A phenylalanine projecting from a helix was the most distinctive residue of this site, and in the starting model loops from both antibody chains gathered around it. The target was an anti-anti-sigma factor from Georgenia, and the binder was an antibody Fv. All structures and effects on binding described here were computed, and none was measured.

Target sequence: MPPGSGSADNAAPWSGSTAVLTAGDRTRLVLAGEVDASMNEELATCTTEITRLGQPLDVDVRNVTFMDSSVLAVIARLTQRLSGPVRVIGPSESVRFLLELTHLVDVIEILDEDPDA

Starting binder: VH: EVQLQQSGPELVKPGASVKMSCKASGYTSPFPLDHWNKQSHGKSLEWIGYIDDDDVIKGYNHKFKGKATLTVDKSSSTAYMDVRTLTSEDSAVYYCGRQDISYSIYWGQGTTLTVSS VL: DVLMTQTPLSLPVSLGDQASISCRSSQTLLRDSGINFLEWYLQKPGQSPKLLIYKASNRASGVPDRFSGSGSGTDFTLKISRVEAEDLGVYYCFQSRSVPSTFGGGTKLEIK

Backbone model:
């Protein structure tokens, strides 16, 4: 079952997941679960697609339970490649600490709530 | 327990460049940040910059942009700092420090750089 | 750049005394997470600095409980409840809230 083909694809157990959605004039990267280096190929594919679309980006991390430097690197790369600020939606305390530790908070926007809700 | 081994002392002529290394051994957290600091004789420390373990997330003190370049070789767990266009003002002890996500910071023993004609 | 001002520059003590070192930053070190990005280091002669306190008040592993850090925002204090000979050296505060990260000028703890 290829990733992102529907609700059956999220039957993967405790592992992380990614999805790229288009909503009007914005792109949304949705991350969930434990997102780490094991997903580097999938994240690279997402990065290429998001860069190609060229729209302003929201990264939804409301359902992320763990992430490492590979996810932060994706956010950093996308911040460099896109013209508008990347918005990060719903970081947990641990995710926010990582964003602060790496100083990414100085070049992104953090939103506590989904702006489209 | 993380141990940081820095490369040995350097005696170089003005105008040259030097590349120092900082090799980590022992347990390594999944998200280390390596910091570099300069300490001229009898003075306080100056922070040069930081780099992650994947050579993607990095930042520099503006005073050292163009002077110092940070890189990482993930496969050997070694961080590097190139200092170019050396002058006598670059003579100092240079320290690497590894910040662990569990809020520990480990320091190397320092690399003494002497720039003399 | 965030200016870190330590006082005093030199702190003579007798062994067993309490010591108190102040660090003030020109900008807040507190982030929205509630974390103060302020650390304290001790550098003994001929050695690399050693972390004592992180996040303003947390003792690093292996640091005796006679060391304590306090403060938030722009004003921070390191206290040593009973100074021992091994505590002598230069103390630095360090902020990592803003790039560039910056050190204080140091406080030398020495015997009267």
């Amino acid at each position: 079952m290829p990733p992102g083909s529907g609700s059956a694809d999220n039957a993967a157990p405790w592992s992380g997941s990614t999805a790229v959605l288009t909503a009007g004039d914005r792109t949304r990267l949705v991350l969930a679960g434990e997102v780490d280096a094991s997903m580097n190929e999938e994240l690279a594919t997402c990065t290429t697609e998001i860069t190609r679309l060229g729209q302003p980006l929201d990264v939804d991390v409301r359902n992320v339970t763990f992430m490492d430097s590979s996810v932060l690197a994706v956010i950093a790369r996308l911040t460099q490649r896109l013209s508008g600020p990347v918005r990060v939606i719903g970081p947990s305390e641990s995710v926010r600490f990582l964003l602060e530790l790496t100083h990414l908070v100085d070049v992104i926007e953090i939103l506590d709530e989904d702006p489209d809700a | 327990e993380v141990q940081l081994q820095q490369s040995g002392p350097e005696l170089v002529k003005p105008g040259a460049s030097v590349k120092m290394s900082c090799k980590a051994s022992g347990y390594t957290s999944p998200f280390p940040l390596d910091h570099w600091n300069k300490q001229s004789h009898g003075k306080s420390l100056e922070w040069i910059g930081y780099i992650d373990d994947d050579d993607v997330i990095k930042g520099y003190n503006h005073k050292f942009k163009g002077k110092a370049t940070l890189t990482v070789d993930k496969s050997s767990s070694t961080a590097y700092m190139d200092v170019r266009t050396l002058t006598s003002e670059d003579s100092a002890v240079y320290y690497c420090g590894r910040q662990d996500i569990s809020y520990s910071i480990y320091w190397g023993q320092g690399t003494t750089l002497t720039v003399s004609s | 750049d965030v200016l870190m001002t330590q006082t005093p520059l030199s702190l003579p003590v007798s062994l067993g005394d309490q010591a108190s070192i102040s660090c003030r930053s020109s900008q807040t070190l507190l982030r929205d997470s509630g974390i103060n990005f302020l650390e304290w280091y001790l550098q003994k002669p001929g050695q690399s600095p050693k972390l004592l306190i992180y996040k303003a008040s947390n003792r690093a592993s292996g640091v005796p409980d006679r060391f304590s850090g306090s403060g938030s925002g722009t004003d921070f204090t390191l206290k040593i409840s009973r100074v021992e000979a091994e505590d002598l050296g230069v103390y630095y505060c360090f902020q990592s809230r803003s790039v560039p990260s910056t050190f204080g000028g140091g406080t030398k703890l020495e015997i009267k």

Numbering is sequential along each chain and follows no antibody scheme. Binder residues carry the label VH or VL, and unlabelled residues belong to the target. The site comprised helical stretches around L72 and F97, with adjoining loop residues such as D68 and H103. Each variant was made from, and compared with, the best design so far, called the reference.

## Variant 1: VH Y50F + VL R31K

With VH Y50F + VL R31K introduced, the predicted affinity for the target fell sharply. In the reference, VH Y50 of CDR-H2 hydrogen-bonded to the backbone of T102 and lay against H103, while VL R31 of CDR-L1 touched E100 and formed a salt bridge with D106.

The variant could not be placed reliably on the target. Phenylalanine lacks the bonding hydroxyl, and lysine keeps the charge but has less reach than arginine. Either change may have mattered, and both were discarded.

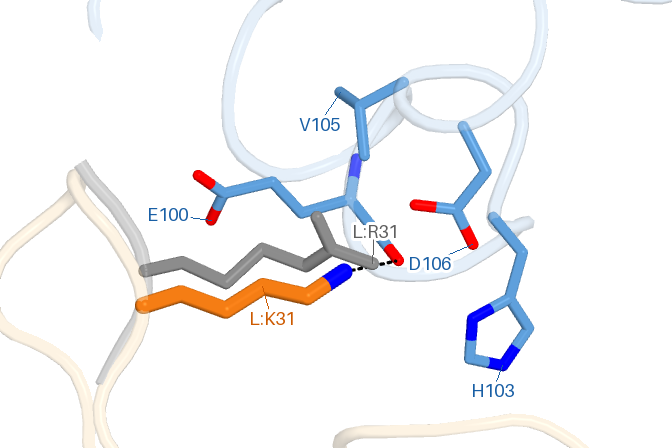
VL R31K near E100, H103, V105 and D106, with the old side chain in gray, the new one in orange and the target's residues in blue. Here and below, any dashes link polar atoms that lie close in one sampled model; the text follows the consensus of the predictions, so the two can differ.

## Variant 2: VH Q99V + VL F37Y

Following VH Q99V + VL F37Y, predicted affinity increased over the reference. In CDR-H3, VH Q99 had only grazed L101, whereas valine settled against it, a natural pairing of aliphatic side chains. In CDR-L1, VL F37 had touched F97, E100 and L101. Tyrosine gave up L101 but kept the others and added a hydrogen bond to E100.

VL K55 also lost contact with F97. The gain could not be assigned to either mutation alone, and the pair was carried forward.

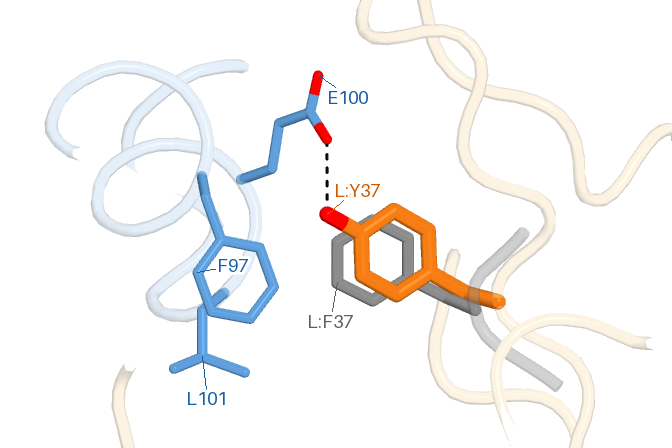
VL F37Y beside F97, E100 and L101.

## Variant 3: VH F31V

Between VH F31V and the reference, the predicted advantage in binding went to the reference. The CDR-H1 phenylalanine had spanned S69, L72, L98 and T102. Valine retained S69 and L98 and picked up D68, but no longer reached L72 or T102. In this setting the smaller side chain probably covered the hydrophobic patch less well, and phenylalanine stayed.

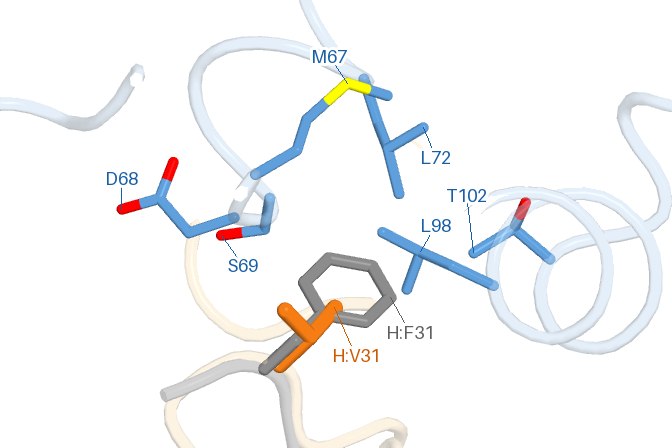
VH F31V among M67, D68, S69, L72, L98 and T102.

## Variant 4: VH D52N

Relative to the reference, VH D52N left the predicted association essentially unaltered. The CDR-H2 aspartate had only brushed S69, and the neutral asparagine made no consistent contact.

The binder nevertheless shifted. VH P30 gained S69, VH F31 exchanged S69 and L98 for A73 and A76, and VH L33 left L101. These gains and losses may have cancelled out, and the mutation was not kept.

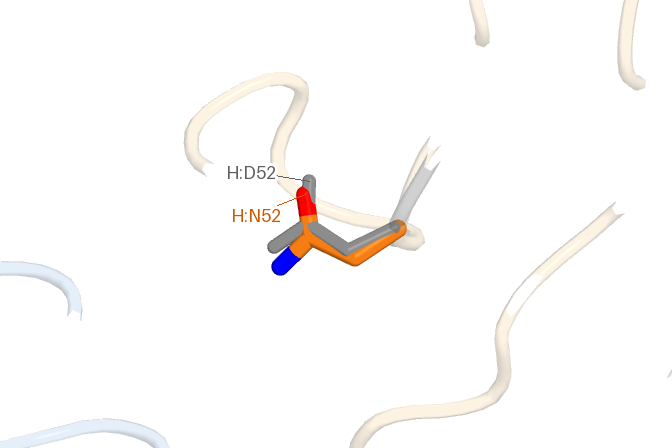
VH D52N, with the old binder laid onto the new pose and no target residue near enough to draw.

## Variant 5: VL S33N

Predicted binding after VL S33N was far worse than that of the reference. This CDR-L1 serine had held E100 through hydrogen bonds involving both backbone and side chain, and the variant yielded no dependable bound model. Asparagine can also form hydrogen bonds, but its larger amide may not have fitted so close an arrangement. Serine was retained.

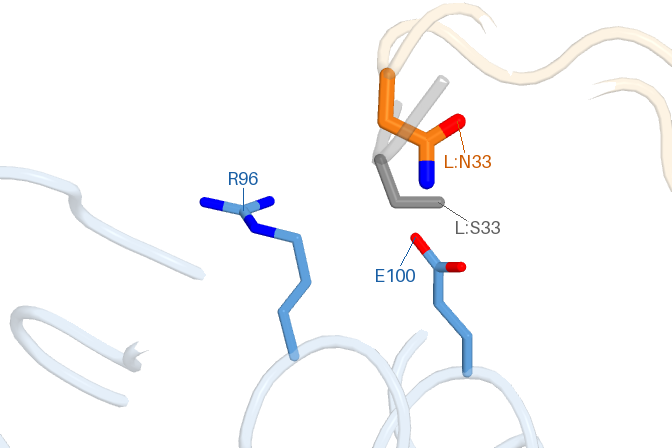
VL S33N laid onto the earlier design's pose, near R96 and E100.

## Variant 6: VH D53S

With VH D53S introduced, predicted affinity held about steady. The CDR-H2 aspartate had hydrogen-bonded to S69, which the shorter serine only skimmed. The bond apparently contributed little, perhaps because water can satisfy such polar groups equally well. The reference was unchanged.

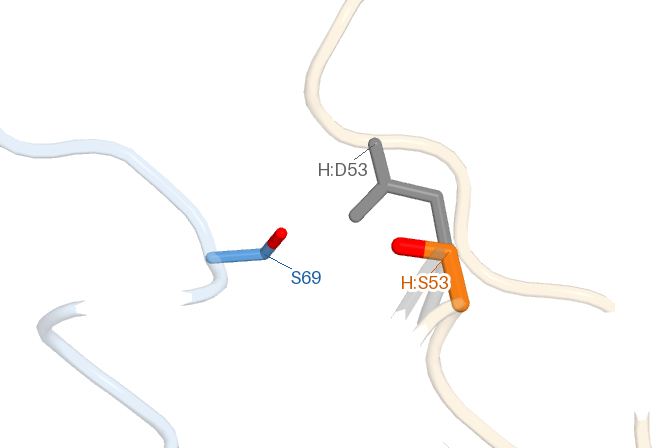
VH D53S next to S69.

## Variant 7: VH D54E

Predicted affinity following VH D54E increased relative to the reference. The aspartate, also in CDR-H2, had made only glancing contact with S69 and S70. Glutamate rested against S70 and A73, and elsewhere VH P30 gained D68 and VH I57 gained A76.

Because the charge was the same, the benefit probably came from the extra methylene, which let the side chain reach the helix. This variant became the reference.

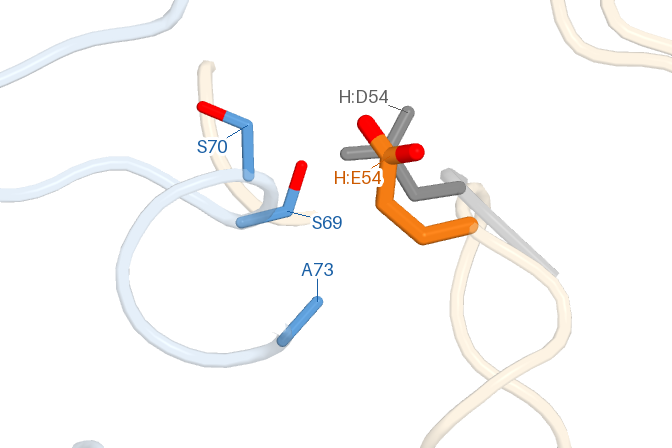
VH D54E alongside S69, S70 and A73.

## Variant 8: VH F31V + VH I101S + VL Y37W

Set against the reference, VH F31V + VH I101S + VL Y37W had the advantage in predicted binding. VL W37 kept the tyrosine's contacts with F97 and E100, including a hydrogen bond to E100, and also reached L101. An indole suits such a spot because it combines a broad nonpolar face with a hydrogen-bond donor.

VH V31 traded S69 for D68 and this time kept both L72 and L98. In CDR-H3, VH I101 had leaned on L98, while serine only brushed F97, L98 and L101.

Tryptophan was a plausible source of the gain, but no variant tested it alone. All three mutations were carried forward, including one that had been unfavorable by itself in an earlier background.

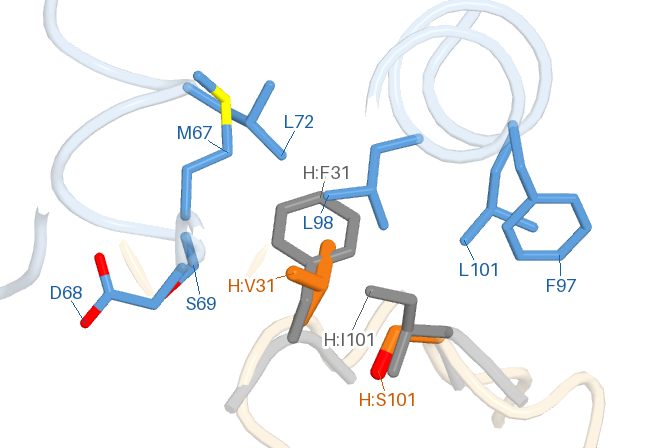
VH F31V and VH I101S with M67, D68, S69, L72, F97, L98 and L101.

## Variant 9: VH P32Y + VH S102R + VL S101F

Relative to the reference, VH P32Y + VH S102R + VL S101F greatly weakened the predicted association. VH P32 of CDR-H1 had scarcely met S69, and neither VH S102 of CDR-H3 nor VL S101 of CDR-L3 had any lasting contact with the target.

No credible pose emerged, and the old contacts did not explain why. The bulkier residues, or the loss of proline's rigidity, may have disturbed the loops. None was kept.

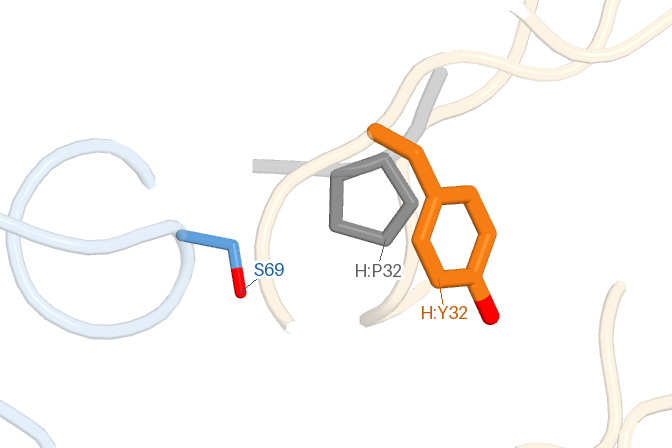
VH P32Y laid onto the earlier design's pose, near S69.

## Variant 10: VH I105V + VL S101F

After VH I105V + VL S101F, predicted binding was far worse than that of the reference. VH position 105, in CDR-H3, made no steady target contact with either side chain. VL F101 reached H103, which the serine had not, but VH E54 lost S69, VL I35 lost F97, and VL S33 lost its backbone hydrogen bond to E100.

The new contact thus coincided with losses across the interface. VL S101F was suspect, having also appeared in the previous variant, but it was never isolated. Both mutations were dropped.

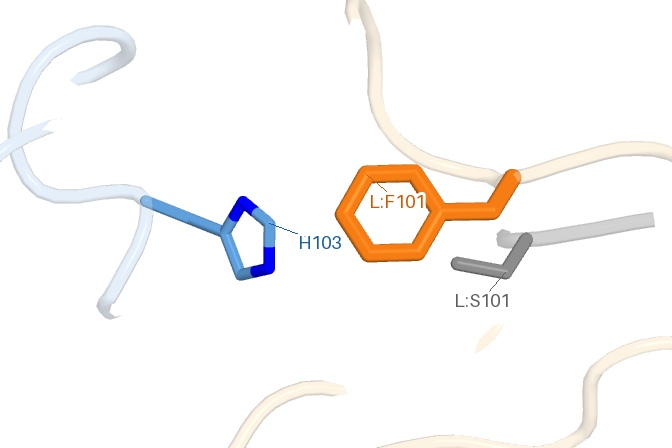
VL S101F beside H103.

## Variant 11: VH L33Y + VL R31E + VL S98Y

With VH L33Y + VL R31E + VL S98Y introduced, predicted affinity fell. VL R31 had touched E100 and V105 and paired with D106. Glutamate lost V105 and the salt bridge and placed a negative charge near E100, making it the likeliest cause, though an unproven one.

In CDR-H1, VH L33 had contacted L101 and T102. Tyrosine stayed on L101 and hydrogen-bonded to its backbone, but lost T102, while VH V99 lost L101. VL position 98, in CDR-L3, only grazed H103 before and after. The reference stood.

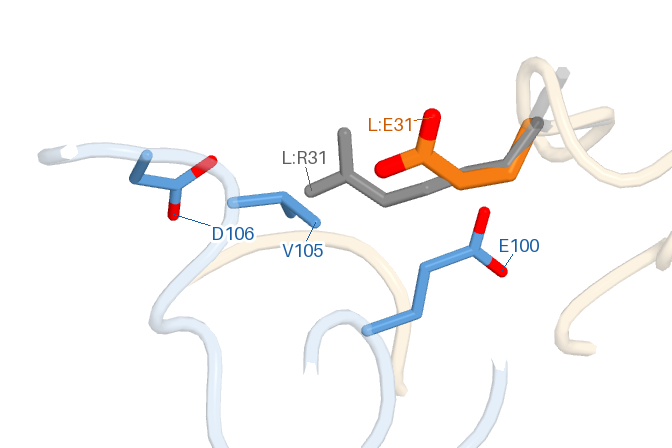
VL R31E near E100, V105 and D106.

## Variant 12: VH Y50S + VL S96T

Following VH Y50S + VL S96T, predicted affinity decreased steeply, and the variant had no trustworthy pose. Serine at VH position 50 offered a hydroxyl, but was probably too short to reach the T102 backbone and had no ring to lay against H103. VL S96 of CDR-L3 had been marginal to H103, although an effect of threonine could not be excluded. Neither mutation was kept.

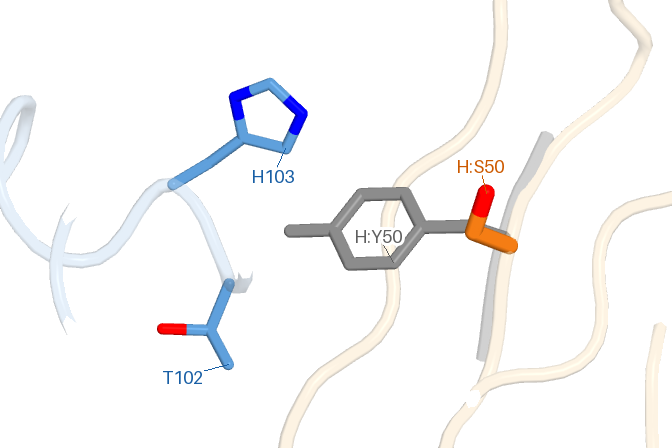
VH Y50S laid onto the earlier design's pose, near T102 and H103.

## Variant 13: VH I57S

The comparison of VH I57S with the reference strongly favored the reference in predicted binding. This CDR-H2 isoleucine had nestled among L72, A76 and T102, bridging the two helical stretches. With serine, no convincing complex was obtained. A small polar residue presumably left that largely nonpolar surface unfilled, and isoleucine stayed.

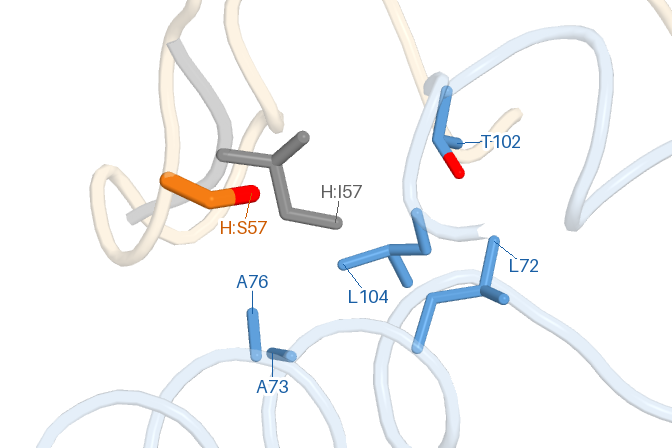
VH I57S among L72, A73, A76, T102 and L104.

## Variant 14: VH D53S + VH V56E + VH S101F

Relative to the reference, VH D53S + VH V56E + VH S101F severely weakened the predicted association, leaving no reliable pose. VH D53 had bonded to S69, VH V56 of CDR-H2 had lain against A73 and R77, and VH S101 had lightly touched F97, L98 and L101.

VH D53S had been neutral earlier, which cast suspicion on the other two. Glutamate may have suited A73 poorly despite the nearby positive R77, and phenylalanine may have crowded its neighbors. All three were discarded.

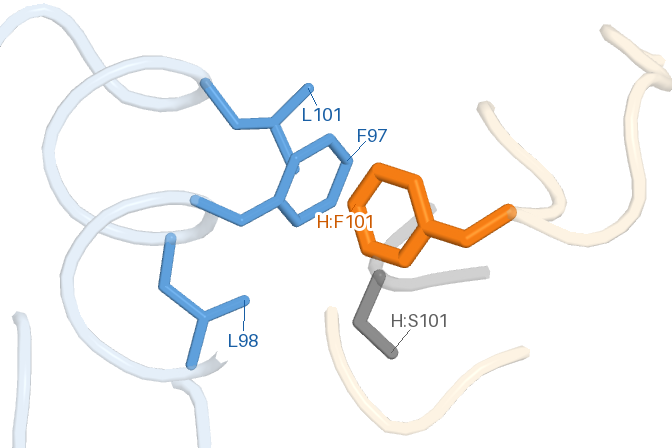
VH S101F laid onto the earlier design's pose, near F97, L98 and L101.

## The final design

The best design overall was variant 8, predicted to bind far better than the start and modelled with a confident interface. It differed from the start by VH F31V + VH D54E + VH Q99V + VH I101S + VL F37W.

Final binder: VH: EVQLQQSGPELVKPGASVKMSCKASGYTSPVPLDHWNKQSHGKSLEWIGYIDDEDVIKGYNHKFKGKATLTVDKSSSTAYMDVRTLTSEDSAVYYCGRVDSSYSIYWGQGTTLTVSS VL: DVLMTQTPLSLPVSLGDQASISCRSSQTLLRDSGINWLEWYLQKPGQSPKLLIYKASNRASGVPDRFSGSGSGTDFTLKISRVEAEDLGVYYCFQSRSVPSTFGGGTKLEIK

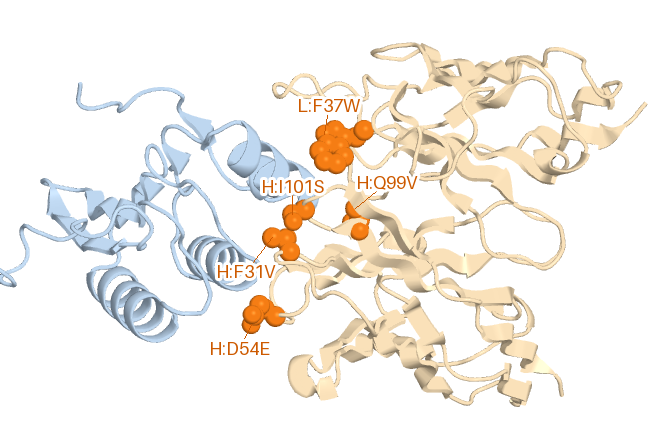
The final complex, with the target in pale blue, the binder in pale orange and the side chains that differ from the start as orange spheres.

The predictions favored nonpolar cover for the target's hydrophobic core. VH I57 lay on L72 and A76, VH V31 on L72 and L98, and VH L33 and VH V99 on L101. Around F97 sat VH Y103, VL I35 and VL W37, the last an aromatic that could also donate a hydrogen bond to E100.

At the polar edges, the predictions favored a small serine at VL position 33 for E100, arginine at VL position 31 for D106, tyrosine at VH position 50 for T102 and H103, and the reach of glutamate at VH position 54 for S70 and A73. The aspartates at VH positions 52 and 53 were individually replaceable.

They argued against a small polar residue at VH position 57 and against asparagine at VL position 33. With less certainty, since these changes came in combinations, they also disfavored replacing VH Y50, putting negative charge near E100 and D106, and adding bulk at VH position 101 or VL position 101.